The target is an archaeal DUF357 domain-containing protein, or possibly one domain of it: MLKELVSKYVQTTERVLSDIHITKGSILVDVEKTQGVIEMAQRYLEDAKYYQKRNKLETSLASVAYCEGLLDALRLLGIVEFSW

The starting antibody Fv, numbered sequentially along each chain: VH: EVKLVESGGGLVQPGGSLTLSCATSGFTFSDYSMYWVRQTPEKRLEWVAYIAKSLGVKYYSDAVKGRFTISRDNAKNTLFLQMSRLKSEDTAVYYCARDFYYAMDYWGQGTSVTVSS VL: DVVMTQTPLSLPVSLGDQASISCRSSQSLLFFPGINNLHWYLQKPGQSPKLLIYKVDDRASGVPDRFSGSGSGTDFTLKISRVEAEDLGVYFCSQAGKWMRITFGGGTKLEIK

Co-folded model of the target and the binder:
């Protein structure tokens, strides 16, 4: 259930971080890819609203947190501008 | 009442072009992402293209990428599929469909495209 | 791409019977934070497909409660508790990937014995 999902995601993420490496020093990011990431964030926000209406608040919170993570990553990289 | 009506299908030769239209009514079109899906003569359903409600985001299946273009005119509540360099495997009934949480909650009646020599 | 396999291909029933249709995916559909974007459609003879069940187990508007969906990960089931004549047709499952990599199952024809 929720305990098992959290344990799975923690374990998976620890494995990813232990194996991750940076492949290039500089890259070009086109507008179409940026728009795609923003659209994915919008869909996670829609999911968060869906689960909020159904009182599945843990799933709702996780969905909106993922949405914010995608947007913050773009902002940290200087690809988009906004303020919270 | 949500309504989707496709048009523009027909018989074309290989290498030809067609533009399909999907007239919509009964909902605020600009609030919805939209799909084109086709049903082959073997009755298989195949996703063709996607256009987001905003930001100009579009995705295409590998089978049509580079040959088909999805577009929308929000002022006219109309979705389009421009098809070029048509092949016999593009023969199908083409449906437009409205997005609902990655599902397709309303489909049109379909328009038939036959590509044959 | 994710391959969706439906069984059986044809399901003959008598009216009033329970029916069960299986959909299996080649990859897990369980995405963070525990969501499966697995949907079911019914195509009646001479009609376009209509949404029946979305997100595994949520009935679309107007769908009677004799329809239910279940499953997670790779194995999903649609059940009809008491088949009625208006339920006859072809059932399709579908999945949606993150970058709109949508695929459909091959269909299951529900028909009278």
């Amino acid at each position: 259930m929720l305990k098992e999902l959290v344990s799975k995601y923690v374990q998976t993420t620890e494995r990813v971080l232990s194996d991750i490496h940076i492949t290039k020093g500089s890259i070009l990011v086109d507008v179409e890819k940026t728009q795609g990431v923003i659209e994915m964030a919008q869909r996670y926000l829609e999911d968060a609203k869906y689960y909020q209406k159904r009182n599945k608040l843990e799933t709702s919170l996780a969905s909106v947190a993922y949405c914010e993570g995608l947007l913050d990553a773009l902002r940290l990289l200087g690809i988009v501008e906004f303020s919270w | 009442e949500v309504k989707l009506v496709e048009s523009g299908g027909g018989l074309v030769q290989p290498g030809g072009s067609l533009t399909l239209s999907c007239a919509t009514s009964g909902f605020t079109f600009s609030d919805y992402s939209m799909y084109w899906v086709r049903q082959t003569p073997e009755k298989r359903l195949e996703w063709v293209a996607y256009i987001a409600k905003s930001l100009g985001v579009k995705y295409y299946s590998d089978a049509v990428k580079g040959r088909f273009t999805i577009s929308r005119d929000n002022a006219k509540n109309t979705l389009f599929l421009q098809m070029s360099r048509l092949k016999s495997e593009d023969t199908a009934v083409y449906y437009c469909a409205r997005d609902f949480y990655y599902a397709m909650d309303y489909w049109g009646q379909g328009t038939s495209v036959t590509v044959s020599s | 791409d994710v391959v969706m396999t439906q069984t059986p291909l044809s399901l003959p029933v008598s009216l009033g019977d329970q029916a069960s249709i299986s959909c299996r995916s080649s990859q897990s559909l369980l995405f963070f934070p525990g969501i499966n974007n697995l949907h079911w459609y019914l195509q009646k003879p001479g009609q376009s497909p209509k949404l029946l069940i979305y997100k595994v187990d949520d009935r679309a508007s107007g769908v009677p409660d004799r329809f239910s969906g279940s499953g997670s990960g790779t194995d999903f089931t649609l059940k009809i508790s008491r088949v009625e004549a208006e339920d006859l047709g072809v059932y399709f499952c579908s999945q949606a990937g993150k970058w709109m990599r949508i695929t459909f199952g091959g269909g299951t024809k529900l028909e009278i014995k």

The site was mostly helical. One stretch of the target presented the charged residues E39, R43, E46 and D47, with Y9, Y44, Y50, Y51 and Y66 forming aromatic surfaces nearby. VH sat mainly over E39 and R43, while VL reached across the tyrosines. All structures and outcomes here come from computational prediction and evaluation of the interface, not from measurement. Each mutant was compared with its parent, the best design up to that point.

## Mutant 1: CDR-H3 and CDR-L1

VH Y101H + VL F32V ranked better than the starting design. VH H101 rested against target Y50, as the tyrosine had. VL F32 had touched target Y9, A62 and Y66, whereas valine nestled against Y44, A62 and S63, and neighboring loop residues picked up Y9. The smaller side chain may have let the loop settle, though either replacement could be responsible. This became the parent.

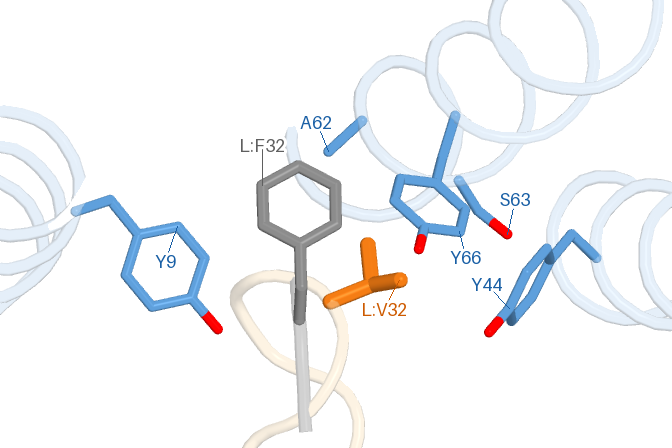
VL F32V near target Y9, Y44, A62, S63 and Y66, with the old side chain gray, the new one orange and target residues blue. The close-ups each come from a single predicted structure, whose polar contacts are dashed; the discussion ignores those that don't recur across predictions.

## Mutant 2: CDR-L1

Predicted affinity decreased with VL F31Y + I35E + N36G + N37T. VL Y31 touched target Y9 but gave up the phenylalanine's contacts with Y44 and Y66. VL E35 lost the isoleucine's hold on target Y51 and T59, perhaps because a charge suited that partly buried spot poorly. The other two positions made little contact before or after.

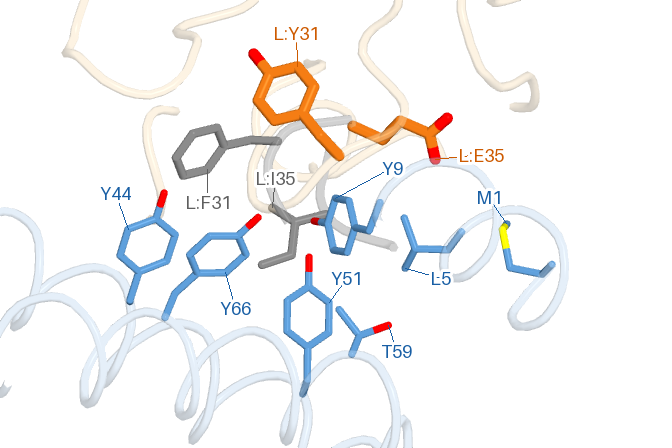
VL F31Y and I35E near target Y9, Y44, Y51, T59 and Y66.

## Mutant 3: CDR-H2, CDR-L1 and CDR-L2

VH Y50V + S54G with VL F31W + K55L ranked far worse. The complex could not be modelled reliably, so its contacts are unknown. The replacements removed the VH tyrosine that hydrogen-bonded to target E39 and R43 and the VL lysine paired with target D47, both plausible costs.

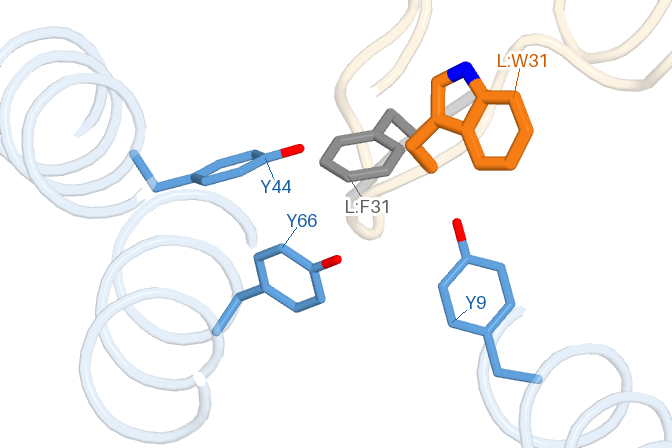
VL F31W with target Y9, Y44 and Y66.

## Mutant 4: CDR-H3 and CDR-L1

For VH Y102R + VL F31P, predicted affinity was lower. Like the tyrosine, VH R102 lay against target R43. It added a salt bridge to D47, but at the price of bringing two positive charges together. VL P31 kept contact with target Y44 and Y66 while losing a backbone hydrogen bond to Y9.

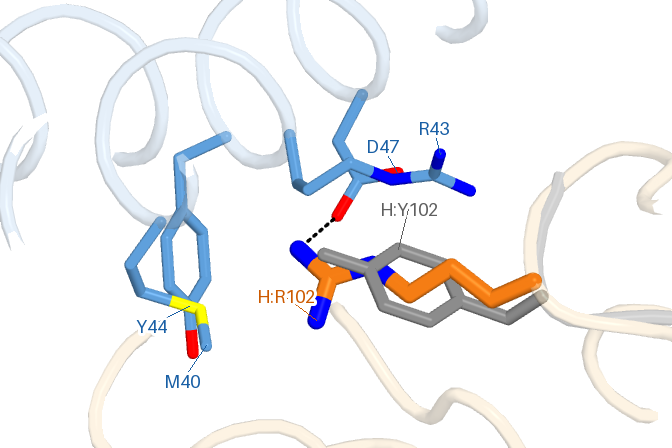
VH Y102R near target R43, Y44 and D47.

## Mutant 5: CDR-H2 and CDR-H3

VH Y50T + Y102E was predicted to destabilize the complex. Threonine lost the tyrosine's hydrogen bonds to target E39 and R43. VH E102 paired with target R43 but sat near the negative D47, and VH D99 lost its own bridge to R43. With opposite target charges so close, either charge at VH 102 seemed to meet some repulsion.

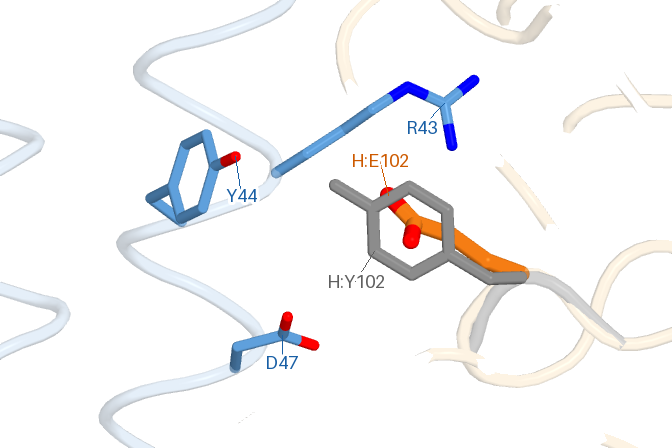
VH Y102E near target R43, Y44 and D47.

## Mutant 6: CDR-H3 and CDR-L1

VH Y102R + VL I35N ranked about level with the parent, which was kept. The arginine again bridged to target D47 while crowding R43. VL N35 exchanged a purely nonpolar contact for hydrogen bonds to target D47, Y51 and S63. Those bonds may have offset a cost from the arginine.

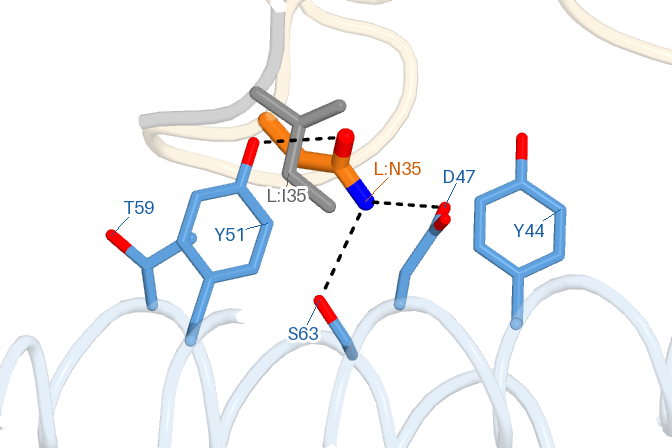
VL I35N near target D47, Y51, T59 and S63.

## Mutant 7: CDR-H1, CDR-H2 and CDR-L1

Predicted affinity increased with VH S33R + G56N and VL F31P + I35N. Serine had hardly reached the target, but VH R33 formed salt bridges with both target E39 and E46, despite lying near R43. VL N35 repeated its hydrogen bonds, VL P31 touched target Y66, and VH N56 only grazed the surface. The added polar contacts offer a likely explanation, and all four replacements passed into the new parent.

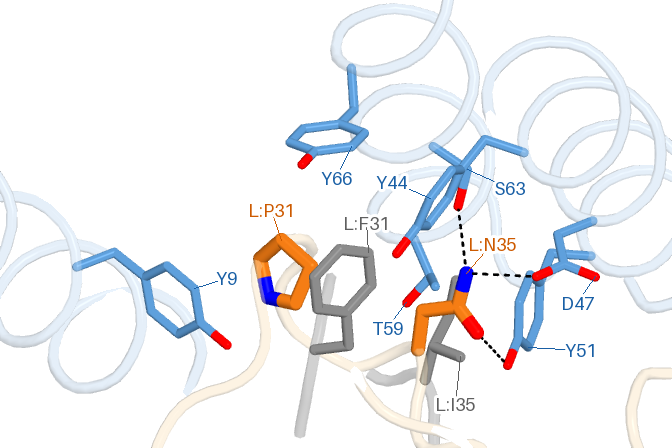
VL I35N and F31P near target Y9, D47, Y51, S63 and Y66.

## Mutant 8: CDR-H2, CDR-H3 and CDR-L1

The combination VH K53R + D99P with VL L29N + G34S ranked worse. VH R53 preserved the salt bridge to target E46, and VL S34 added a hydrogen bond to T59. However, VH P99 could not replace the aspartate's bridge to target R43, and VL N29 largely lost the leucine's contacts with Y9 and T12. These losses probably outweighed the gain.

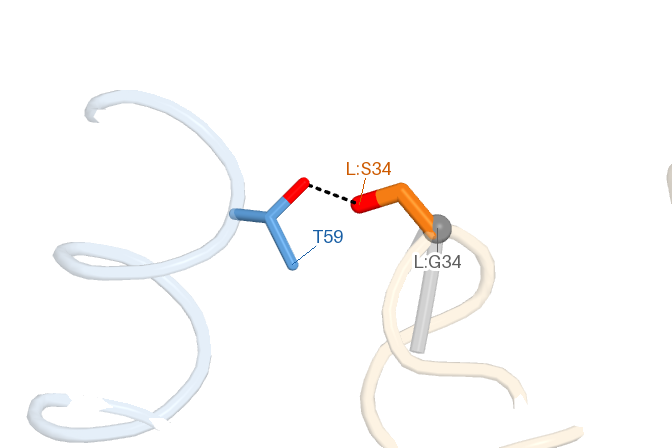
VL G34S beside target T59.

## Mutant 9: CDR-H2 and CDR-L1

Predicted affinity was far lower for VH A52L + VL L30M. Leucine still touched target E39, and methionine kept the backbone hydrogen bond to target Y9 while adding side-chain contact. VH Y50 lost its bond to target E39, which hints at crowding, but the contacts do not explain so large a drop.

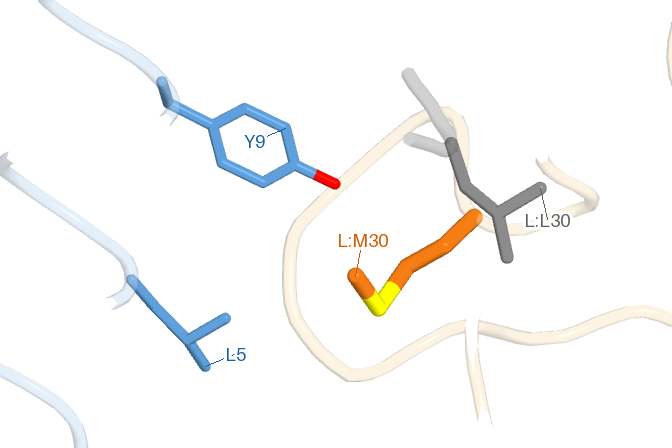
VL L30M near target L5 and Y9.

## Mutant 10: CDR-L1 and CDR-L2

VL N35R + D58Y was predicted to destabilize the complex. Arginine gave up the asparagine's hydrogen bonds and placed a positive charge near target K56. VL Y58 leaned on target Y51 but lost the aspartate's hydrogen bond to target Y50 and salt bridge to R54. Both changes appeared to spoil well-matched polar pairings.

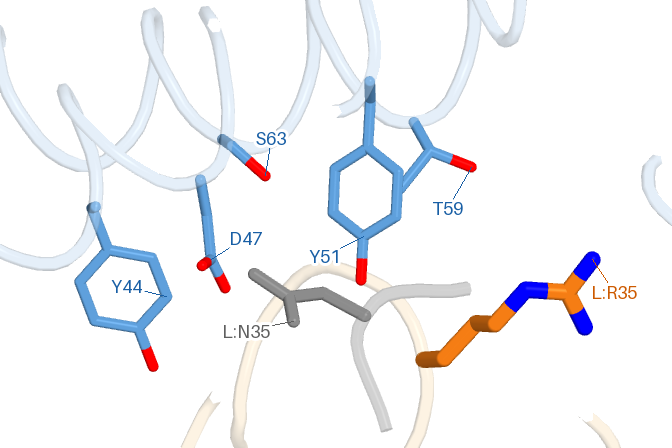
VL N35R near target D47, Y51 and S63.

## Mutant 11: CDR-H2 and CDR-L1

With VH Y59W + VL L30N, predicted affinity was higher. Tyrosine had only brushed target G36, whereas the larger tryptophan covered G36 and E39. A glycine leaves the helix surface exposed, which may suit a flat ring. VL N30 retained the backbone bond to target Y9 and added a hydrogen bond to Y44. Although VH K53 lost its bridge to target E46, this mutant became the parent.

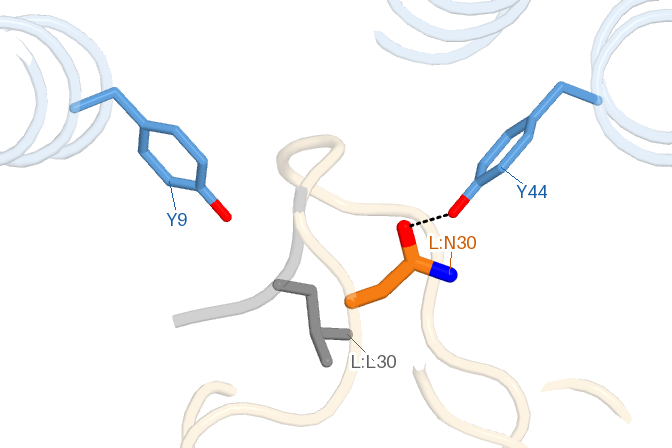
VL L30N near target Y9 and Y44.

## Mutant 12: CDR-H1 and CDR-L1

VH R33W + VL N30L ranked far worse. Tryptophan touched target E39 and R43 and hydrogen-bonded to E39, but could not reproduce the arginine's salt bridges. VH Y50 also lost its bonds to those two residues, suggesting that the ring disturbed its neighbors. The return to leucine at VL 30 removed the contact with target Y44.

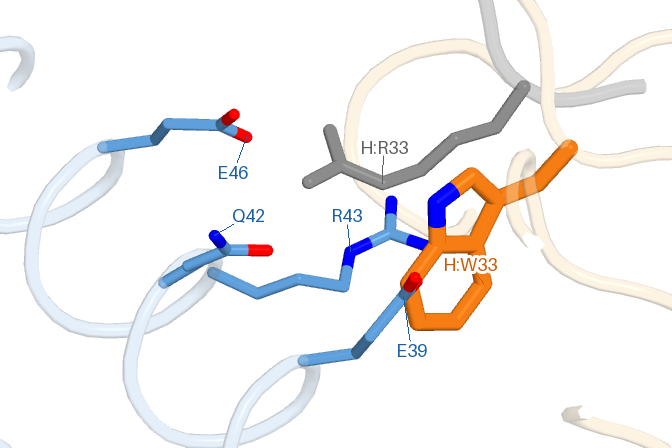
VH R33W near target E39, R43 and E46.

## Mutant 13: CDR-H1, CDR-H2 and VL framework

Predicted affinity decreased for VH R33G + A52R + L55Y with VL Y54K. VH R52 took over the salt bridge to target E39, but not the one to E46. VH G33 and Y55 made no lasting contact, and VL K54 lost the tyrosine's hydrogen bond to target R54 and most of its contact with target Y50. The relocated arginine apparently could not cover these losses.

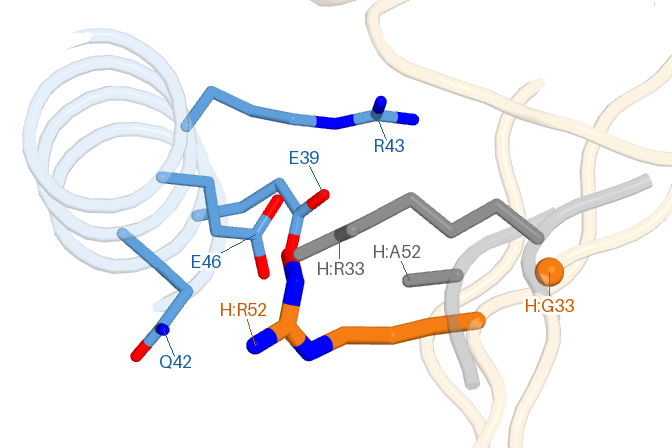
VH A52R and R33G near target E39, Q42, R43 and E46.

## Mutant 14: CDR-H2 and CDR-H3

VH L55F + D99W was predicted to destabilize the complex substantially. Phenylalanine kept contact with target I38 but lost the leucine's contact with E39 and backbone bond to Q35. Tryptophan lay against target R43 where aspartate had formed a salt bridge. Extra surface was probably a poor substitute for that charge pairing.

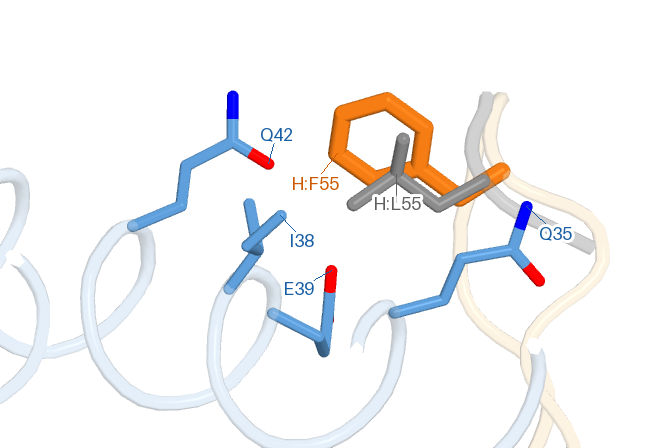
VH L55F near target Q35, I38, E39 and Q42.

## Mutant 15: CDR-H2, CDR-L1 and CDR-L2

VH L55I with VL N30T + G34V + D57S ranked worse. Even isoleucine failed to keep the leucine's contacts, suggesting that shape mattered at VH 55. VL T30 held the backbone bond to target Y9 but lost Y44, which VL V34 only skimmed. VL S57 gave up the salt bridge to target K56.

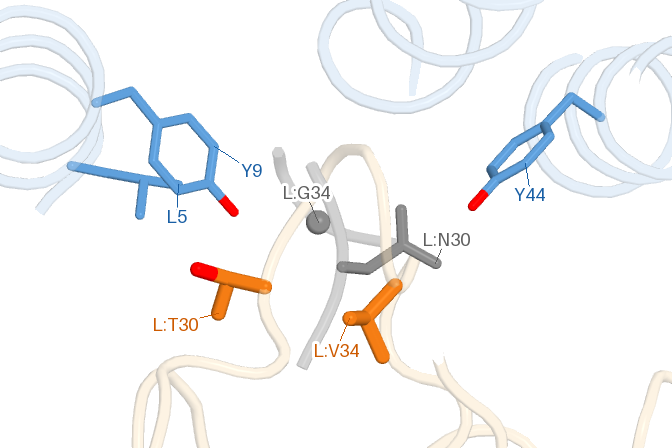
VL N30T and G34V near target L5, Y9 and Y44, with the old binder overlaid on the new pose.

## Mutant 16: CDR-H1, CDR-H2 and CDR-L2

Predicted affinity fell sharply with VH R33H + K53W + L55P and VL D58E. Histidine hydrogen-bonded to target E39 and R43 but made no salt bridges. VH W53, like the lysine, hardly touched the target, and VH P55 lost the leucine's contacts. VL E58 kept its charge yet lost the bonds to target Y50 and R54, so side-chain length may matter there.

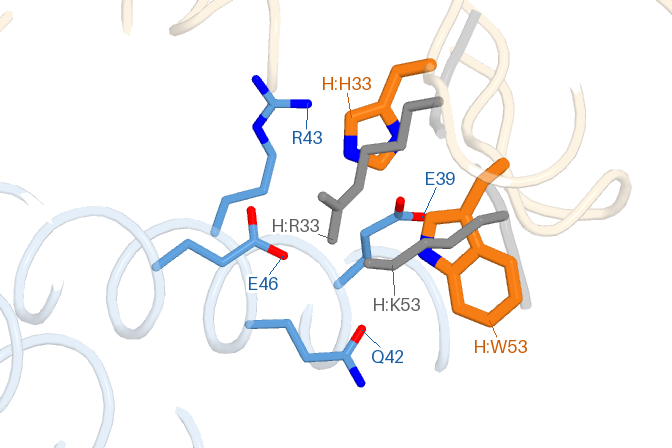
VH R33H and K53W near target E39, Q42, R43 and E46.

## Mutant 17: CDR-H1 and CDR-L1

VH R33S + VL P31F, which restored two starting residues, ranked worse. Serine lost the salt bridges to target E39 and E46, although VH K53 regained its bridge to E46. Phenylalanine gave up the proline's contact with target Y66, and neighboring VL N30 lost Y44. Proline may have helped shape this loop, but the two effects cannot be separated.

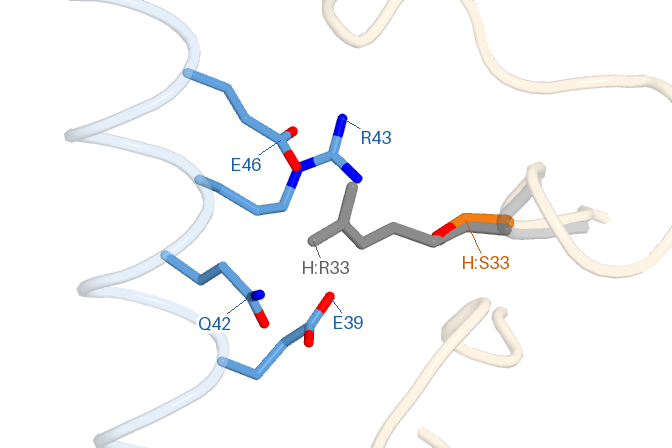
VH R33S near target E39, R43 and E46.

## Mutant 18: CDR-H2 and CDR-H3

For VH Y50T + H101W, predicted affinity was much lower. Tryptophan kept the histidine's contact with target Y50 and also reached E46. Threonine again made no lasting contact, and VH R33 lost contact with target R43. Losing the tyrosine's hydrogen bonds to target E39 and R43 was a likely cost, though the tryptophan may have contributed.

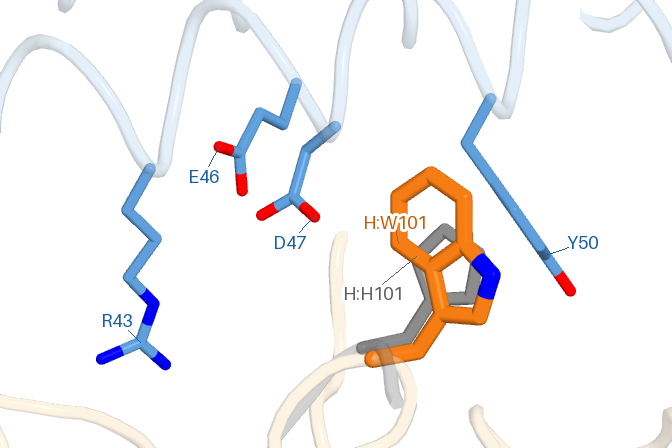
VH H101W near target R43, E46, D47 and Y50.

## What the predictions favor

The best design was mutant 11, carrying VH S33R + G56N + Y59W + Y101H and VL L30N + F31P + F32V + I35N. It ranked far better than the start, and its interface was predicted with confidence.

Its sequences: VH: EVKLVESGGGLVQPGGSLTLSCATSGFTFSDYRMYWVRQTPEKRLEWVAYIAKSLNVKWYSDAVKGRFTISRDNAKNTLFLQMSRLKSEDTAVYYCARDFHYAMDYWGQGTSVTVSS VL: DVVMTQTPLSLPVSLGDQASISCRSSQSLNPVPGNNNLHWYLQKPGQSPKLLIYKVDDRASGVPDRFSGSGSGTDFTLKISRVEAEDLGVYFCSQAGKWMRITFGGGTKLEIK

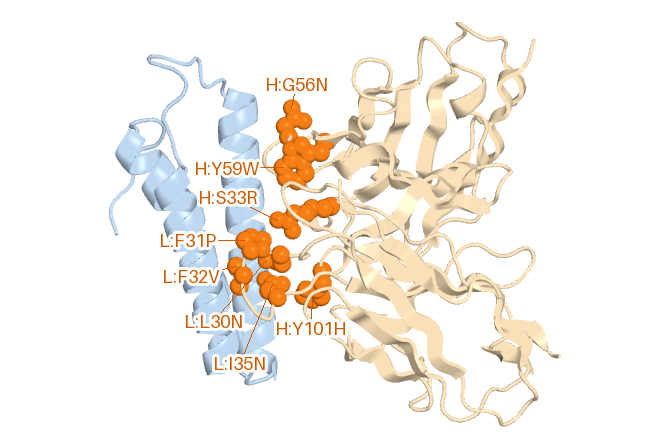
The final complex, with the target pale blue, the binder pale orange and side chains that differ from the start as orange spheres.

Because replacements always came in groups, preferences at single positions are inferences. Around target E39, R43 and E46, the predictions favored matched charges and hydrogen bonds: arginine at VH 33, aspartate at VH 99 and tyrosine at VH 50, with an uncharged ring at VH 102. Along target Q35 to E39, they favored a close fit from VH A52, L55, V57 and W59.

Against the target's tyrosines, the favored CDR-L1 combined compact P31 and V32 with asparagines at VL 30 and 35, which bonded to target Y44 and to D47, Y51 and S63, respectively. VH H101 and VL Y54 covered target Y50, while VL K55, D57 and D58 paired with target D47, K56 and R54.

The changes to avoid were trading salt bridges for bulk, shortening VH Y50, enlarging VH A52, reshaping VH L55 and placing a charge at VL 35. Every mutant containing one of these ranked worse than its parent.